The target is human neurotrophin-4.

Target sequence: GVSETAPASRRGELAVCDAVSGWVTDRRTAVDLRGREVEVLGEVPAAGGSPLRQYFFETRCKADNAEEGGPGAGGGGCRGVDRRHWVSECKAKQSYVRALTADAQGRVGWRWIRIDTACVCTLLSRTGRA

Starting minibinder sequence: MTEEEILDIQADNFIGNALEQVRFGIHRVSINGDPEKAKYKTAEDLESPEFREEVRRQLRYISSPEGSQ

Backbone model:
């Protein structure tokens, strides 16, 4: 078995929040820099050639909900956090990427959109002291 | 817009995300699928031409019939 933690961290590292990553090509909508919903085009026209699919590398929190969730799951508490003093949550972090999109008027253009790029631990003190 | 220009935009998206992750200390960057064997760990590594070419190679692969799974 896993008697001596063979897949365990080389230095005893454990992630505070668990994440899954992958290339996404079926995103249909997104939110732009101004908070507006835009349509994400599935392909980008290429001069003199076939269109290229739009791919986004997204990273989000692992979807273990409260029913199965140990520490580190999305929406759940962070691994290794003292619950007597902190409320903690693993939450998706978003970043902006360039994408070919259409606005509500159907105008096509390159815009910055938000995608999930990390799962991070958020802490709030239980005492309310800031 | 040429194929190469489109690939560079997508590489910029990936590398920008990887740089943010390294700076936050959240993840090790791996384009081989095994974060424990990652070659590219620092911001300097991620800004290297070698890393950009590897990212471009992967983007070309996932666009090919063999990589489209």
């Amino acid at each position: 078995g896993v008697s001596e933690t063979a897949p365990a961290s080389r230095r005893g590292e454990l992630a505070v929040c668990d994440a899954v990553s992958g290339w996404v090509t079926d995103r249909r909508t997104a939110v732009d820099l101004r908070g507006r919903e835009v349509e994400v085009l599935g392909e980008v026209p290429a001069a003199g050639g076939s269109p290229l699919r739009q791919y986004f590398f997204e990273t989000r929190c692992k979807a273990d909900n409260a029913e199965e969730g140990g520490p580190g799951a999305g929406g759940g508490g962070c691994r290794g956090v003292d619950r007597r003093h902190w409320v903690s949550e693993c939450k998706a972090k978003q970043s902006y990427v360039r994408a070919l999109t259409a606005d509500a008027q159907g105008r096509v253009g390159w815009r910055w959109i938000r995608i999930d790029t990390a799962c991070v631990c958020t802490l709030l003190s239980r005492t309310g002291r800031a | 817009m040429t194929e190469e220009e489109i690939l560079d935009i997508q590489a910029d998206n990936f590398i920008g995300n990887a740089l943010e992750q390294v700076r936050f200390g959240i993840h090790r960057v791996s384009i081989n699928g095994d974060p424990e064997k990652a070659k590219y760990k620092t911001a300097e590594d991620l800004e290297s031409p070698e890393f950009r070419e590897e990212v471009r190679r992967q983007l070309r692969y996932i666009s090919s019939p063999e990589g489209s799974q």

All structures and binding outcomes here are computed rather than measured, reflecting how a prediction model judges each variant's interface.

What does I62F do to the starting design, the first reference? The binder's Ile62, in helix 3, rests against the target's Trp23 and Tyr55, and its backbone hydrogen-bonds to that tyrosine.

The variant is a better predicted binder and becomes the reference. Phe62 meets the same two aromatic residues, though the hydrogen bond is absent from this model. A ring may fit well against them, but the contacts show no clear gain.

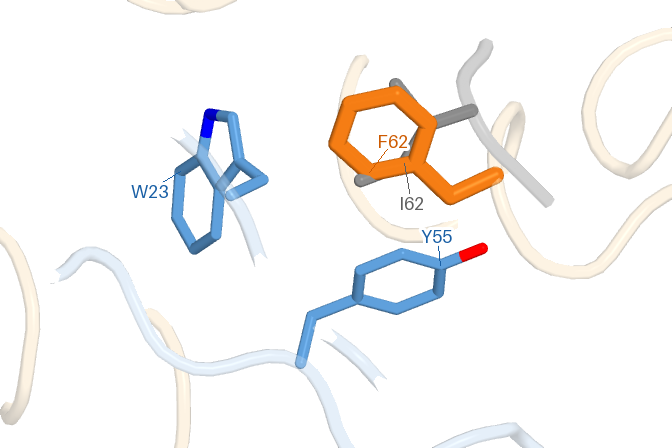
I62F beside the target's Trp23 and Tyr55, with the old side chain gray, the new one orange and target residues blue. Each close-up shows one of several predicted models, with close polar atoms joined by dashes; the text follows the consensus of the predictions, so the two can differ.

How does S68W fare? Ser68, in a loop at the binder's C-terminal end, only grazes the target's Arg53.

It underperforms in silico, so Ser68 stays. Trp68 lies against the target's Arg53 and forms a backbone hydrogen bond to it, but the binder's Gln10 and Ile31 lose hydrogen bonds to the target's Tyr55 and Trp23, respectively. Accommodating the bulky indole may shift the binder at the expense of those bonds.

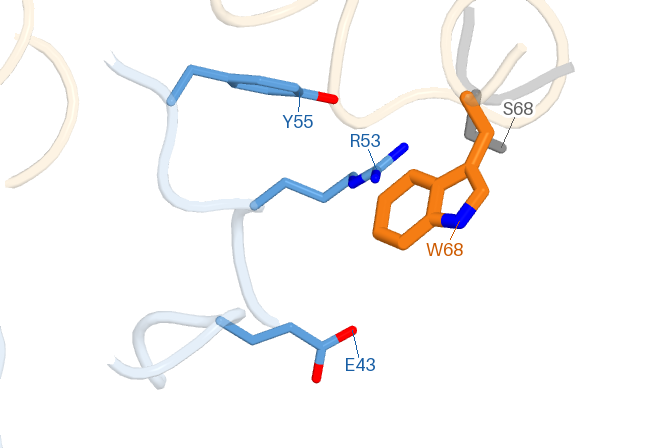
S68W with the target's Glu43, Arg53 and Tyr55.

What happens with Q10M? The binder's Gln10, in helix 1, hydrogen-bonds to the target's backbone at Arg53 and Tyr55.

Predicted binding is about the same, and the reference stands. Met10 gives up those bonds and leans on the target's Leu52. Hydrophobic contact from the flexible side chain may offset the lost polar interactions.

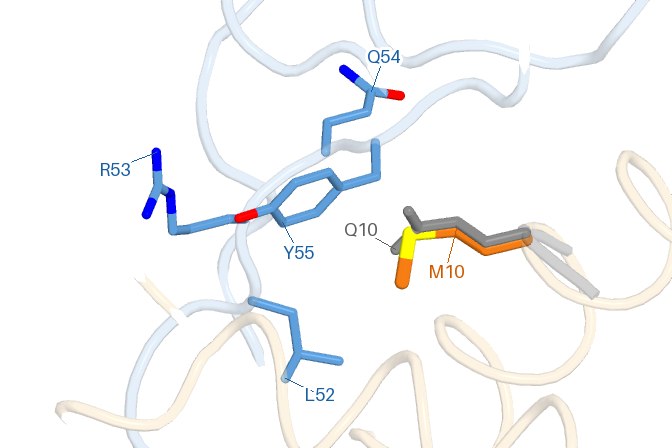
Q10M among the target's Leu52, Arg53, Gln54 and Tyr55.

What is the effect of F24L? In the reference, the binder's Phe24 in helix 1 has no consistent contact with the target.

The predicted effect is neutral, and Phe24 is retained. Leu24 reaches the target's Lys93, while hydrogen bonds elsewhere are both gained and lost. These small rearrangements may simply cancel out.

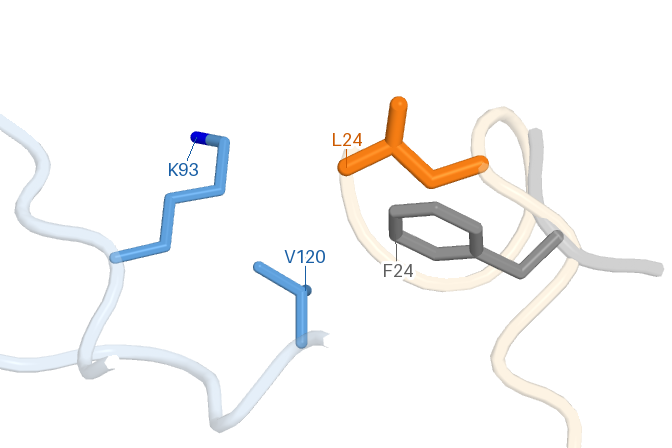
F24L near the target's Lys93 and Val120.

How does N17V compare? The binder's Asn17, in helix 1, sits against Thr117 on a target strand.

This variant outperforms the reference in silico and replaces it, carrying I62F along. Val17 keeps the contact with the target's Thr117, although the binder's Gln10 loses its bond to the target's Arg53. Asparagine made no hydrogen bond across the interface here, so a small nonpolar side chain probably avoids the cost of shielding an amide from water.

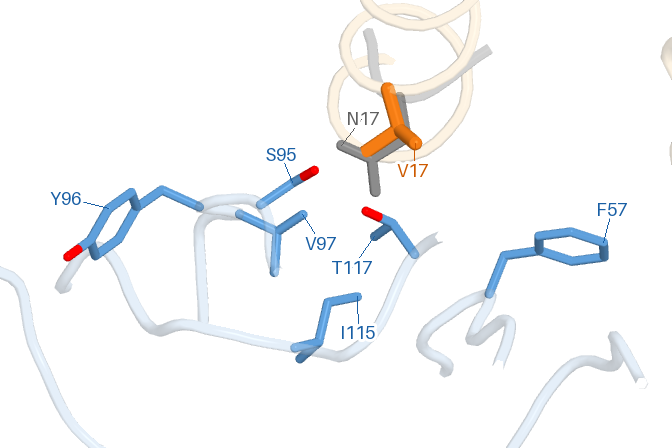
N17V with the target's Phe57, Ser95, Tyr96, Val97, Ile115 and Thr117.

What do E20D and E36I do together? The binder's Glu20, in helix 1, forms a salt bridge with the target's Lys93 and a hydrogen bond with its Ser95. Glu36, in a binder loop, has no lasting target contact.

The predicted effect is strongly negative, and neither change is kept. The shorter Asp20 loses the salt bridge and scarcely reaches the target's Ser95, while Ile36 stays out of the interface. Position 20 is the visible suspect, but the two changes are not separated, and a hydrophobic residue in the loop could affect the binder itself.

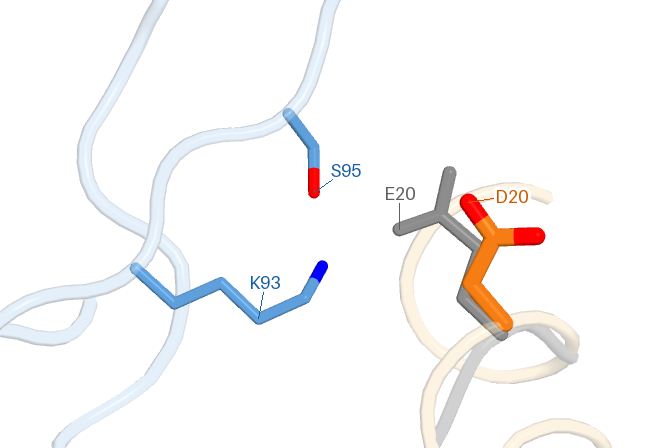
E20D beside the target's Lys93 and Ser95.

What follows from Q10I? In the current reference, the binder's Gln10 hydrogen-bonds to the backbone of the target's Tyr55.

The result is a far poorer predicted binder, so Gln10 stays. Ile10 only brushes the target's Arg53 and Tyr55. Losing the hydrogen bond is unlikely to be the whole reason, since methionine is tolerated here. More likely, the shorter, β-branched isoleucine cannot reach far enough to offer useful packing in exchange.

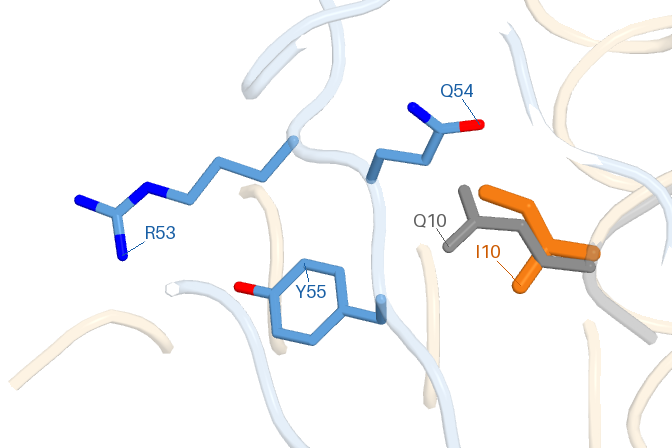
Q10I next to the target's Arg53, Gln54 and Tyr55.

How does the pair F62I and S68Q fare? The binder's Phe62 lies against the target's Trp23 and Tyr55, and in this reference its backbone also hydrogen-bonds to the tyrosine. The binder's Ser68 makes no stable contact.

The predicted effect is positive, and the reference now carries N17V and S68Q, with isoleucine restored at position 62. Ile62 keeps the same contacts, Gln68 lightly touches the target's Tyr55, and the binder's Val55 and Gln58 settle against the target's Trp23. Helix 3 may sit more snugly, though neither change can take the credit alone. The earlier advantage of phenylalanine may depend on the surrounding sequence.

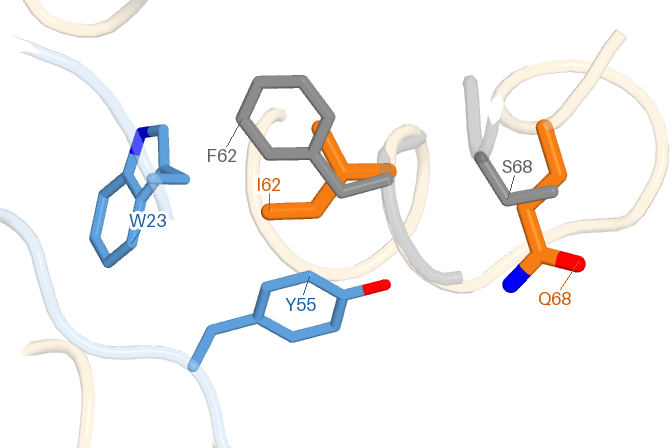
F62I and S68Q with the target's Trp23 and Tyr55.

What does Q10M do in this new background? The binder's Gln10 still hydrogen-bonds to the target's backbone at Tyr55.

The variant performs about as well as the reference in silico and is not adopted. Met10 now lies along the target's Gln54 and Tyr55. Again, a long, flexible side chain seems able to trade hydrogen bonding for packing.

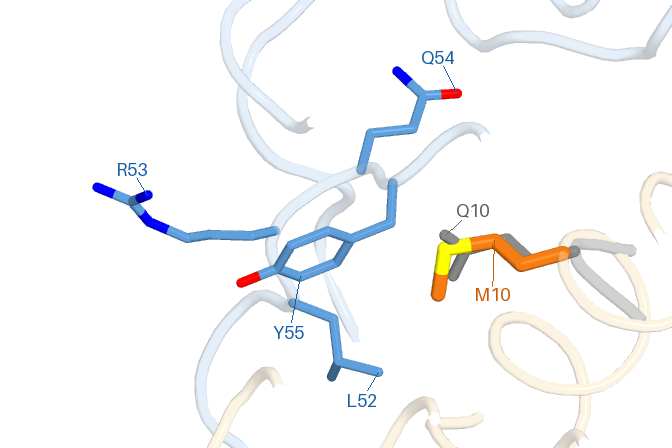
Q10M alongside the target's Leu52, Arg53, Gln54 and Tyr55.

What if E3T accompanies Q10M? The binder's Glu3, early in helix 1, rests on the target's Leu52, while the binder's Gln10 bonds to the backbone of the target's Tyr55.

The pair underperforms in silico by a wide margin, leaving the reference unchanged. Thr3 still meets the target's Leu52, but Met10 hardly reaches its Arg53 and Tyr55. The binder's Ile31, Val55 and Gln58 also lose their interactions with the target's Trp23. Because Q10M alone is neutral in this background, the drop points to E3T, by itself or in combination, perhaps through a shift in how the binder sits.

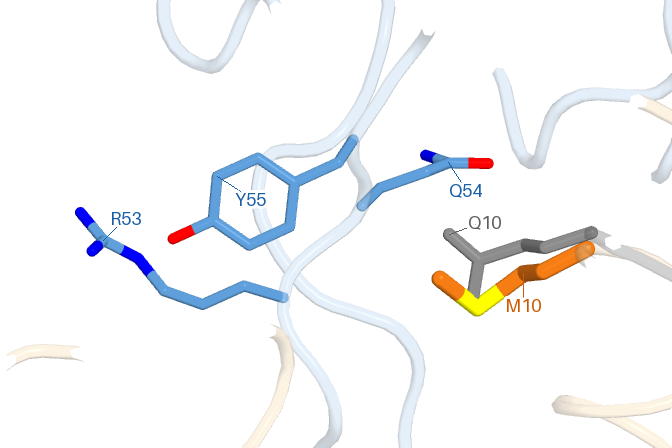
Q10M, from the variant that also has E3T, with the target's Arg53, Gln54 and Tyr55.

What is the effect of E20N? The binder's Glu20 pairs its negative charge with the target's Lys93 and hydrogen-bonds to the target's Ser95.

Predicted binding hardly moves, and Glu20 is retained. Asn20 has no persistent target contact, so both interactions appear dispensable, perhaps because water competes for these polar groups. Loss of the salt bridge alone is therefore unlikely to explain the large drop with E20D and E36I, which the contacts leave unresolved.

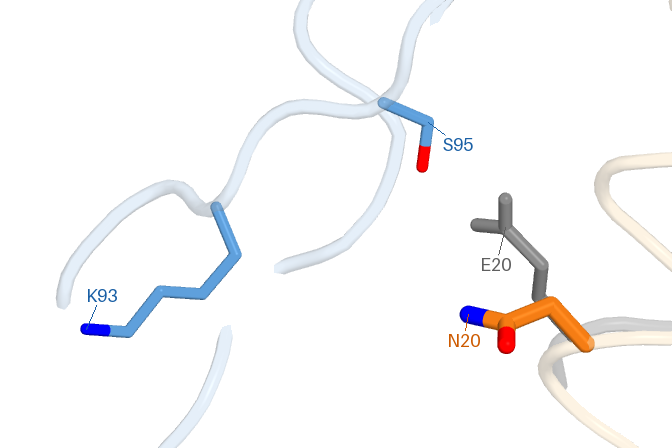
E20N near the target's Lys93 and Ser95.

How does M1G compare? Met1, at the binder's N-terminus, lays its side chain on the target's Trp110 and makes a backbone-to-backbone hydrogen bond with the target's Ala47.

This is a poorer predicted binder, so Met1 stays. Gly1 preserves the backbone bond but has no side chain to cover the tryptophan. The missing hydrophobic contact is the likely cost, and glycine may also loosen the end of the chain.

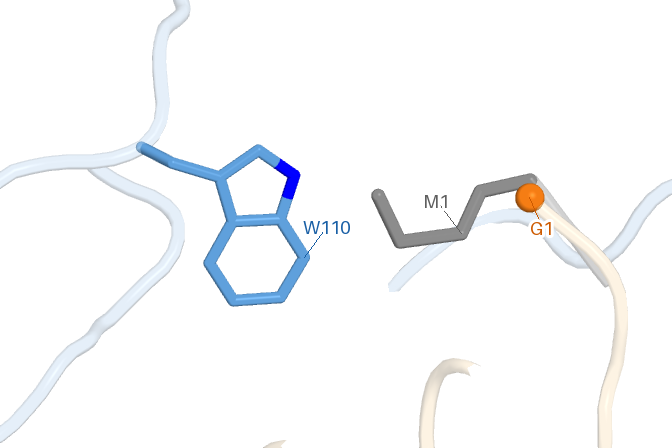
M1G beside the target's Trp110.

What do Q58R and I62L do together? The binder's Gln58 and Ile62, both in helix 3, touch the target's Trp23. Ile62 also contacts the target's Tyr55 and forms a backbone hydrogen bond to it.

The variant is roughly level with the reference in silico, and neither change is carried forward. Arg58 and Leu62 reproduce those contacts, although the binder's Val55 slips off the tryptophan. This aromatic patch seems to accept different side chains that offer it a similar hydrocarbon surface.

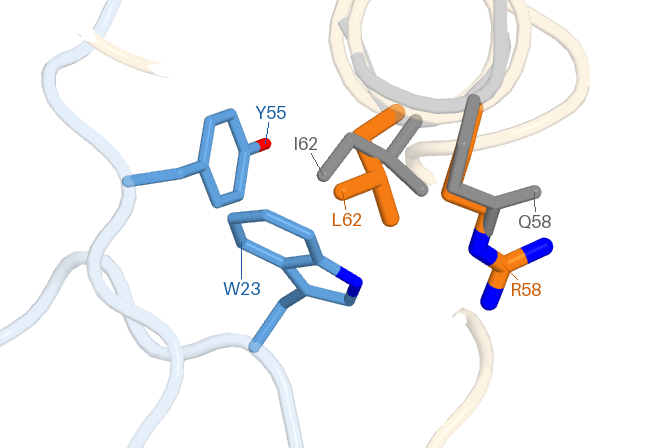
Q58R and I62L with the target's Trp23 and Tyr55.

What happens with N13D? The binder's Asn13, midway along helix 1, sits against the target's Val97 and hydrogen-bonds to the backbone of its Arg98.

The predicted effect is sharply negative, and Asn13 is kept. The model cannot place this variant on the target with confidence, so its contacts cannot be interpreted. Aspartate has nearly the shape of asparagine, but its charged side chain cannot donate a hydrogen bond. A plausible explanation is that it breaks the bond to the target's backbone and puts a charge against a nonpolar valine.

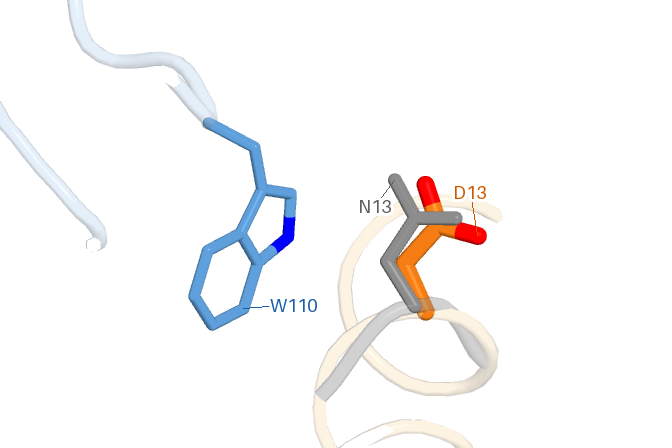
N13D with the target's Trp110, shown with the old binder laid onto the new pose.

The best design overall is the reference produced by F62I and S68Q. It differs from the start only by N17V and S68Q, and is a far better predicted binder, with a confidently modelled interface.

Final sequence: MTEEEILDIQADNFIGVALEQVRFGIHRVSINGDPEKAKYKTAEDLESPEFREEVRRQLRYISSPEGQQ

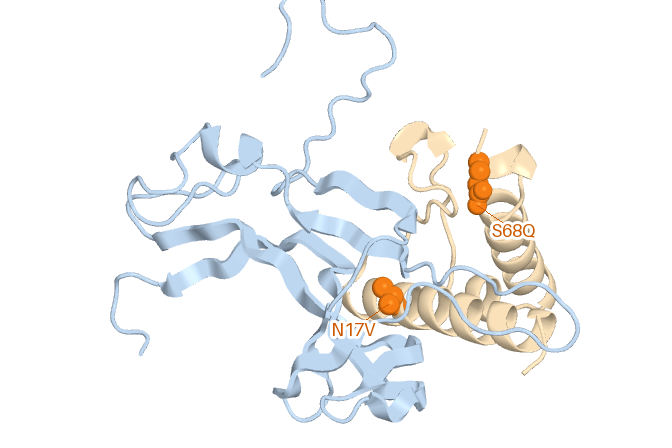
The whole final complex, with the target pale blue, the binder pale orange and the side chains changed by N17V and S68Q as orange spheres.

Against this target, the predictions favor a binder that engages through helix 1 and covers the target's Trp23 and Tyr55 with helix 3. In helix 1, they favor a neutral amide at position 13 to bond with the backbone of the target's Arg98, and a small nonpolar valine at 17 against the target's Thr117. Binder position 10 suits a long, flexible glutamine or methionine, and position 3 is best left as glutamate. The binder's Ile6, Ile9, Phe14, Gln21 and Leu59 also line the modelled interface, but are untested.

Elsewhere in the binder, the predictions favor a hydrophobic side chain at position 1 over the target's Trp110, and another at 62, where isoleucine paired with Gln68 does best. The salt bridge from position 20 appears optional. They disfavor aspartate at 13, isoleucine at 10, glycine at 1 and tryptophan at 68, as well as E3T combined with Q10M and E20D combined with E36I.